Scientist: What surface does the antibody cover on this target, the molybdopterin synthase sulfur carrier subunit from Thermoplasmata?

Colleague: A patch of strands and neighboring loops, where exposed aromatic side chains lie among charged ones. The structures and binding changes here all come from computation, not measurement.

Scientist: The target sequence is: MKVKLRFYSAHREIVGTREMEIEIEEKATIKDVMRKLIERYPGLRELENSTLYSLNHKYAKGDEELKDGDELAIFPPVEGG

The starting Fv is: VH: QVQLVQSGAEVKKPGSSVKVSCKASGGTFSGYGISWVRQAPGQGLEWMGWILPVNGFTNYAQKFQGRVIITADESSNTAYMELNSLKSEDTAVYYCAKEEPIYDEESGPLSGFVIAIWGQGTMVTVSS VL: DIVLTQTPLSLPVSLGDQASISCRSSQSLLDSDGNNLLHWYLQKPGQSPKLLIYKVSNRASGVPDRFSGSGSGTDFTLKISRVEAEDLGVYFCSQSIPVLTRTFGAGTKLELK

The predicted pose of the binder on its target:
Amino acid sequence: MKVKLRFYSAHREIVGTREMEIEIEEKATIKDVMRKLIERYPGLRELENSTLYSLNHKYAKGDEELKDGDELAIFPPVEGG
Amino acid sequence: QVQLVQSGAEVKKPGSSVKVSCKASGGTFSGYGISWVRQAPGQGLEWMGWILPVNGFTNYAQKFQGRVIITADESSNTAYMELNSLKSEDTAVYYCAKEEPIYDEESGPLSGFVIAIWGQGTMVTVSS
Amino acid sequence: DIVLTQTPLSLPVSLGDQASISCRSSQSLLDSDGNNLLHWYLQKPGQSPKLLIYKVSNRASGVPDRFSGSGSGTDFTLKISRVEAEDLGVYFCSQSIPVLTRTFGAGTKLELK
Repeated sequence: MKVKLRFYSAHREIVGTREMEIEIEEKATIKDVMRKLIERYPGLRELENSTLYSLNHKYAKGDEELKDGDELAIFPPVEGG
Repeated sequence: QVQLVQSGAEVKKPGSSVKVSCKASGGTFSGYGISWVRQAPGQGLEWMGWILPVNGFTNYAQKFQGRVIITADESSNTAYMELNSLKSEDTAVYYCAKEEPIYDEESGPLSGFVIAIWGQGTMVTVSS
Repeated sequence: DIVLTQTPLSLPVSLGDQASISCRSSQSLLDSDGNNLLHWYLQKPGQSPKLLIYKVSNRASGVPDRFSGSGSGTDFTLKISRVEAEDLGVYFCSQSIPVLTRTFGAGTKLELK
């Protein structure tokens, strides 16, 4: 399955792109994707507990299962002072 | 289509607390943020904070930190704002407002949401 | 917090006049996608505020085309090409930069001379 990821603010800076498409396994959740992203981009680990998600333009918890063609936004709740 | 209906006006004494309710009808809070904004008589709009009902995350304006508690109950489509240690300066109309996604393929969730649907307001008067 | 400064605070007009309202931000309102997260609201007497314009220049549903917005970065303007009686009220600018705080300008009262 293919899912489009969009990154904002600190997450974008760490990943180095505003968007990417990723292949995922069936029944993968948003948090499963975030764990894989942390493996690829270790700098995201510091942001894990301060990450918000939007799935198809609605705020999401992180335990939602992803579907083919979904759009997942990954962003911080607060910019640091 | 969604309407936000707030609880009725309240008169309170200094030092007490108030809890205002905001119920969505004709739609749901699910997946959206709920803001609380107040307006003292003859004054401008003052954002107090908001909640994401989906996970209970809140963020409060610095001015209200420690005095405001915003909660939500997804099952009843109702959000609440509690303001403690009331002072006469807290006399105001209190609005709840639902954030709506901005329709735009390039918008992100933070850049794609705007306060769009407002409740009717709840007058809270604090007098001794 | 981001401070929004509106000028003027009071704008007396005659019906049919062009009106212009300024909003200046203490810091850039550009998000990481290049969008300026500046919005305009109108509050008519005795009513709740209503969204008028979002992201600088996009009219909300049902807003007539005599309303237009412009600007970028820190300086923004709302224009009304021909003021009608239904346009009277208080105009607020607001920002939604992705720190999950919102702020409003102090408001500009559009009123008859």

Colleague: I number each chain sequentially, marking heavy-chain residues H: and light-chain residues L:, and leaving target residues unprefixed. Each trial mutates the parent, the best design so far.

Scientist: What happens with H:L52F and H:F113Y?

Colleague: The pair is predicted to bind worse. H:L52 in CDR-H2 rests against target L52 and Y59, and H:F113 in CDR-H3 also meets Y59. A new ring or hydroxyl may crowd that tyrosine, but the variant has no reliable placement to check.

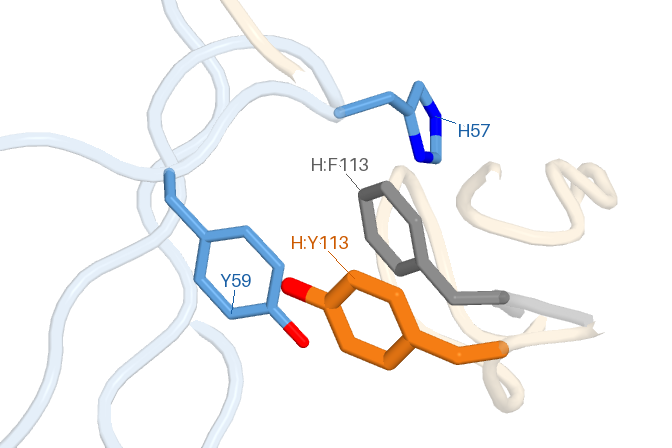
H:F113Y overlaid on the parent's pose near H57 and Y59, with the old side chain gray, the new orange and target residues blue. In every panel, a dashed line is a polar contact in that particular model; the discussion ignores those that don't recur across predictions.

Scientist: And H:L52Y with L:D33I?

Colleague: Predicted binding is worse, and the docking is uncertain. Position H:52 again receives a bulky ring. In CDR-L1, L:D33 touches Y8 and forms salt bridges with R12 and R18, which isoleucine cannot make. Either mutation could be responsible.

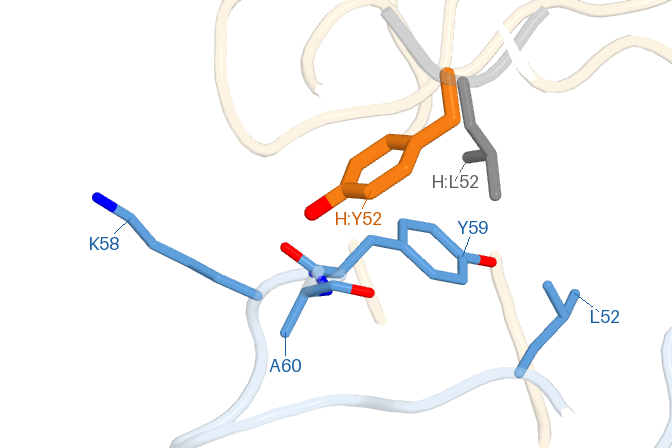
H:L52Y overlaid on the parent's pose beside target L52, K58, Y59 and A60.

Scientist: How about H:N59M and H:E106Y?

Colleague: Binding is predicted to stay about the same, so the parent remains. Neither original residue, in CDR-H2 and CDR-H3 respectively, holds a lasting contact. The methionine only grazes P77, and the tyrosine finds no consistent partner.

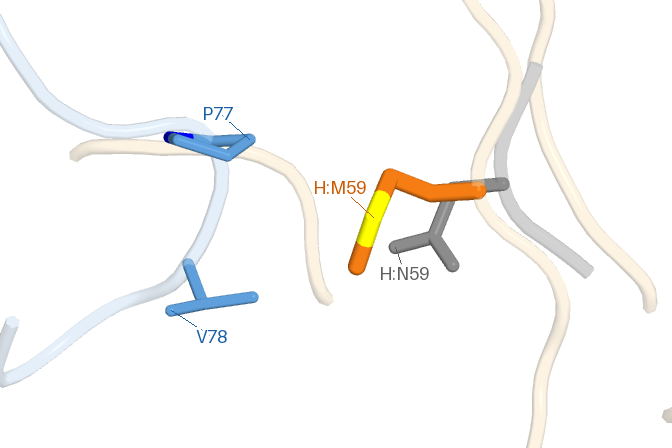
H:N59M near P77 and V78.

Scientist: What about H:E105N with H:P109A, both in CDR-H3?

Colleague: That variant is predicted to bind worse. H:E105 only brushes R6 and E71, whereas H:P109 lies against Y8, S54, A73 and F75. Alanine offers less surface and less rigidity, a plausible cost, though the mutations are not separated and the new pose is unreliable.

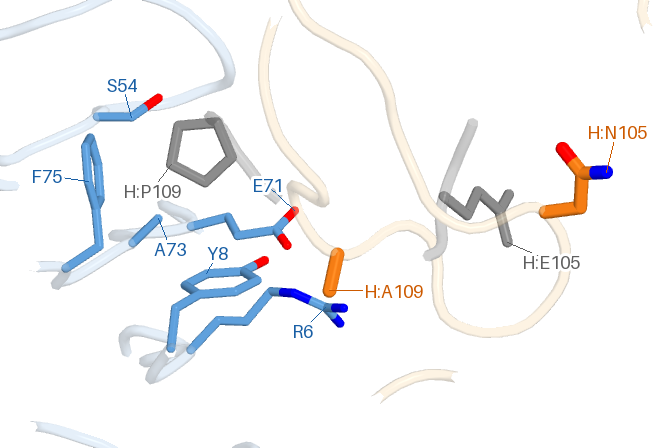
H:P109A and H:E105N overlaid on the parent's pose near R6, Y8, S54, E71, A73 and F75.

Scientist: What do H:G31D and H:N55D do?

Colleague: They are predicted to make binding worse. H:G31 in CDR-H1 shares a backbone hydrogen bond with Y59, and H:N55 in CDR-H2 skims target L52 and K61. Acids might seem suited to a lysine-bearing loop, but they are costly to shield from water. No dependable pose emerges to settle the cause.

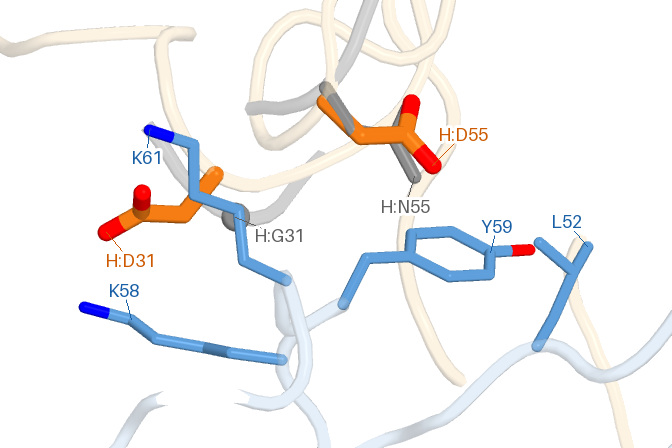
H:G31D and H:N55D overlaid on the parent's pose near target L52, K58, Y59 and K61.

Scientist: And H:G31K with L:S32Y?

Colleague: This combination is also predicted to bind worse, with doubtful geometry. Lysine would bring positive charge near K58. Tyrosine may be too long to reproduce the hydrogen bond from L:S32, in CDR-L1, to the S9 backbone.

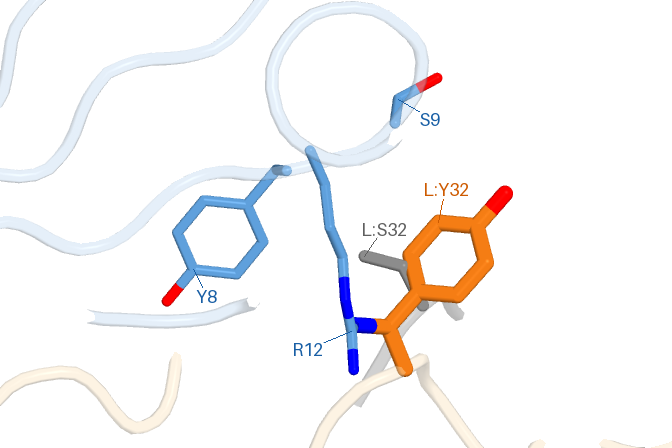
L:S32Y near Y8, S9 and R12.

Scientist: How do H:Y32R and H:P109Y fare?

Colleague: Worse, by the prediction. H:Y32 in CDR-H1 leans on K58, which could repel an arginine, and tyrosine may not fit the proline's place against the strands. Both ideas are tentative, since the complex is poorly defined.

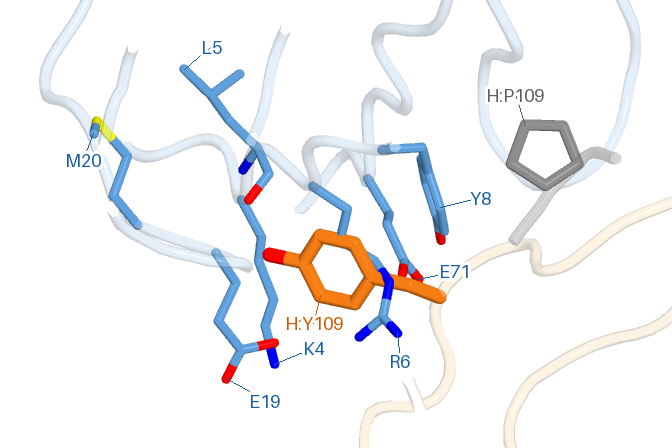
H:P109Y overlaid on the parent's pose, with target residues including R6, Y8 and E71.

Scientist: What comes of H:P101S with L:V99Y?

Colleague: The design is predicted to bind far better and becomes the parent. In CDR-H3, H:P101 hardly reaches H57, while serine nestles against it and hydrogen-bonds to its backbone. Unlike proline, serine has hydrogen-bond donors to offer. In CDR-L3, a valine grazing P77 and V78 becomes a tyrosine lying against E79.

Elsewhere, H:F113 gains contact with K58, and L:D33 gains a hydrogen bond to Y8 while losing its R12 salt bridge. The two mutations share the credit.

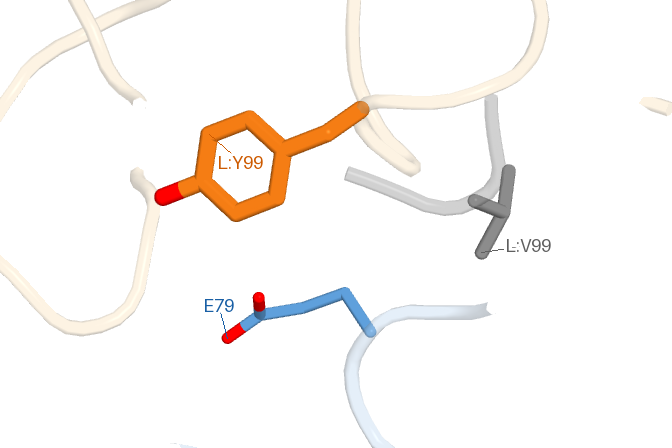
L:V99Y beside E79, with the old binder overlaid on the new pose.

Scientist: And H:Y103V alone?

Colleague: It is predicted to bind better, so it carries forward. Both side chains touch H57, but with valine the backbone of H:G108 also hydrogen-bonds to that histidine. The smaller residue may let CDR-H3 settle around it.

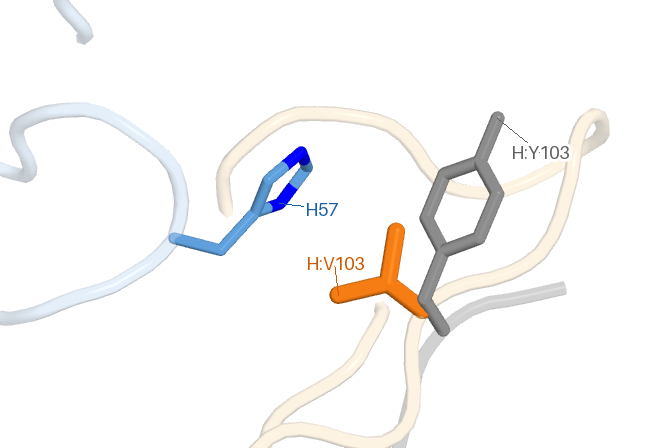
H:Y103V beside H57.

Scientist: What about L:I97Y with L:Y99V in CDR-L3?

Colleague: Predicted binding is essentially unchanged, and neither is kept. L:Y97 reaches G80, where isoleucine has no regular partner. L:Y99, which touches Y8 in this parent, gives way to a valine against F75, and L:L100 picks up V78. These exchanges may offset one another.

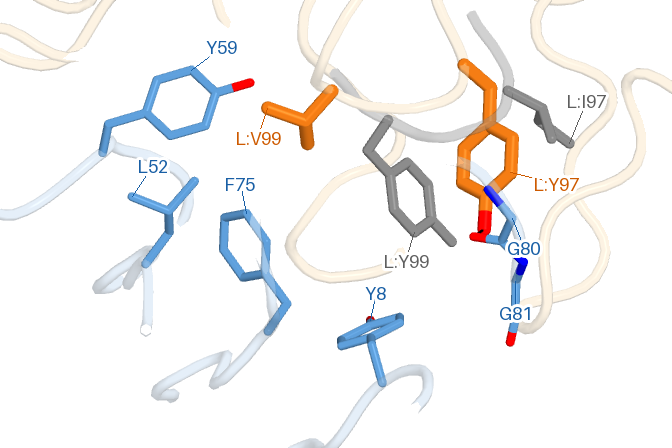
L:Y99V and L:I97Y, with target residues including Y8, F75 and G80.

Scientist: What does H:L110W do?

Colleague: It is predicted to bind far worse. This CDR-H3 leucine sits against Y8, A73 and F75. Tryptophan keeps those and adds S54 and H57, and the light chain gains contacts too. However, H:G108 loses its hydrogen bond to H57, and H:V54 leaves Y59 and A60. The large ring seems to shift the binder, so extra contacts need not mean a better fit.

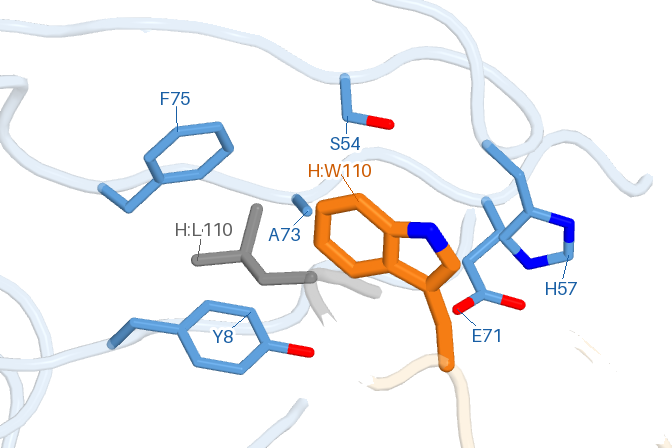
H:L110W among Y8, S54, H57, E71, A73 and F75, with the old binder overlaid on the new pose.

Scientist: And H:L110W together with L:I97Y?

Colleague: Again the prediction is far worse binding. Tryptophan touches the same residues, while L:Y97 has no stable partner. This time H:V54 loses A60, H:F57 loses target L52, and H:S101 no longer rests against H57. Given its effect alone, the tryptophan is the likely cause.

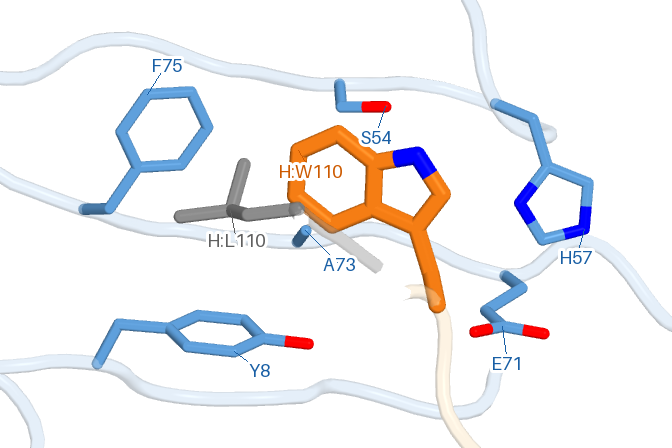
H:L110W in the double mutant near Y8, H57, A73 and F75, with the old binder overlaid on the new pose.

Scientist: How does H:E99M turn out?

Colleague: It is predicted to bind far worse, with no trustworthy pose. H:E99 only skims Y59, so its target contacts do not explain this. At the base of CDR-H3, it may help support the loop's shape.

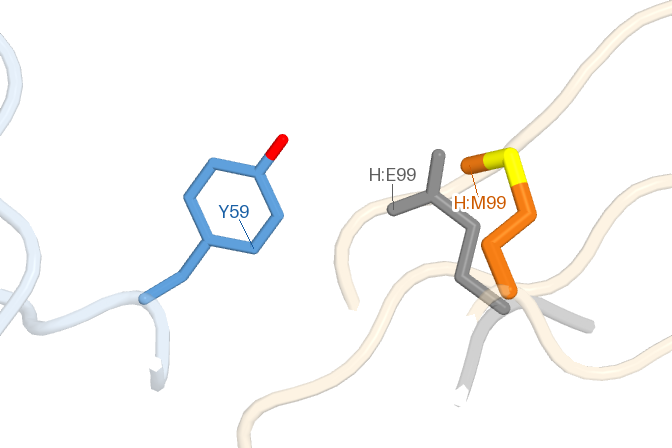
H:E99M near Y59.

Scientist: What about H:G31N with L:I97Y?

Colleague: This pair is predicted to bind better, and both enter the parent. Asparagine preserves glycine's backbone bond with Y59, adds another hydrogen bond to that backbone, and lies against K58. A neutral amide may suit this spot better than the charged residues tried earlier. L:Y97, like the isoleucine, makes no persistent contact, so the contacts point to H:N31, though no trial isolates it.

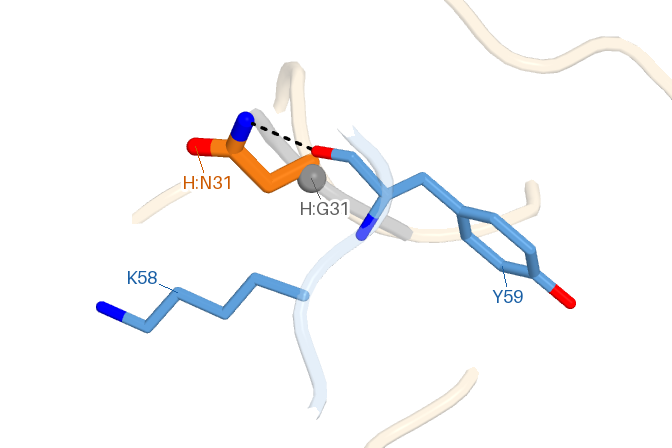
H:G31N beside K58 and Y59.

Scientist: And H:V54Q?

Colleague: Far worse binding is predicted. This CDR-H2 valine touches Y59, A60 and K61. Glutamine keeps the latter two and hydrogen-bonds to the A60 backbone, but gives up Y59. H:N31 also loses K58, and L:D33 no longer lies against Y8. The new bond apparently cannot replace a compact hydrophobic fit.

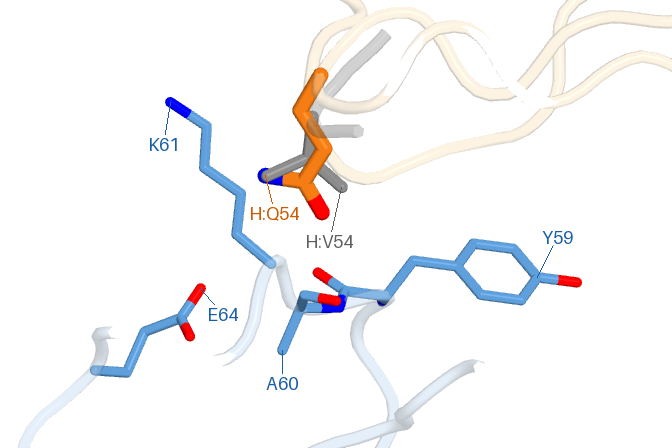
H:V54Q near Y59, A60, K61 and E64.

Scientist: Which design is best overall?

Colleague: The one carrying H:G31N, H:P101S, H:Y103V, L:I97Y and L:V99Y. It is predicted to bind far better than the start, with a confidently modelled interface.

Its sequence is: VH: QVQLVQSGAEVKKPGSSVKVSCKASGGTFSNYGISWVRQAPGQGLEWMGWILPVNGFTNYAQKFQGRVIITADESSNTAYMELNSLKSEDTAVYYCAKEESIVDEESGPLSGFVIAIWGQGTMVTVSS VL: DIVLTQTPLSLPVSLGDQASISCRSSQSLLDSDGNNLLHWYLQKPGQSPKLLIYKVSNRASGVPDRFSGSGSGTDFTLKISRVEAEDLGVYFCSQSYPYLTRTFGAGTKLELK

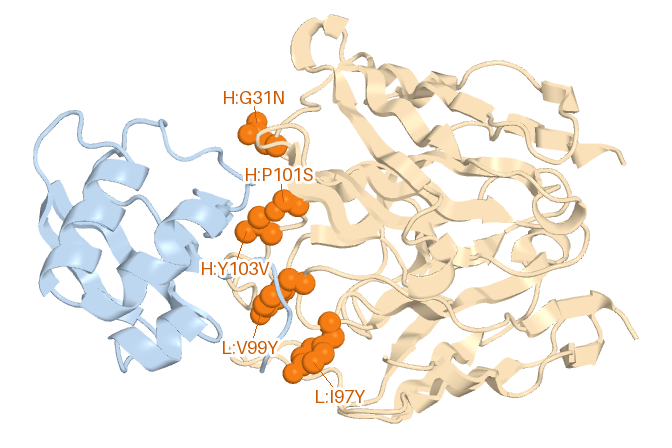
The final complex, with the target pale blue, the binder pale orange and side chains that differ from the start as orange spheres.

Scientist: So what does this target want from a binder?

Colleague: Along the loop from H57 to K61, the predictions favor small, neutral hydrogen-bonding residues, H:N31 and H:S101, and compact hydrophobic ones, H:V54 and H:V103. H:W50, H:L52 and H:F113 surround Y59, while H:Y32 meets K58. Against Y8, A73 and F75, they favor the modest bulk of H:P109 and H:L110. On the light chain, acidic L:D33 pairs with R6 and R18 in the final model, L:Y99 meets Y8, and L:L100 covers target L52 and P77.

The clearest things to avoid are tryptophan at H:110, glutamine at H:54 and methionine in place of H:E99. The predictions also discourage charge at H:31, rings at H:52 and replacing H:P109, though that evidence comes only from paired mutations.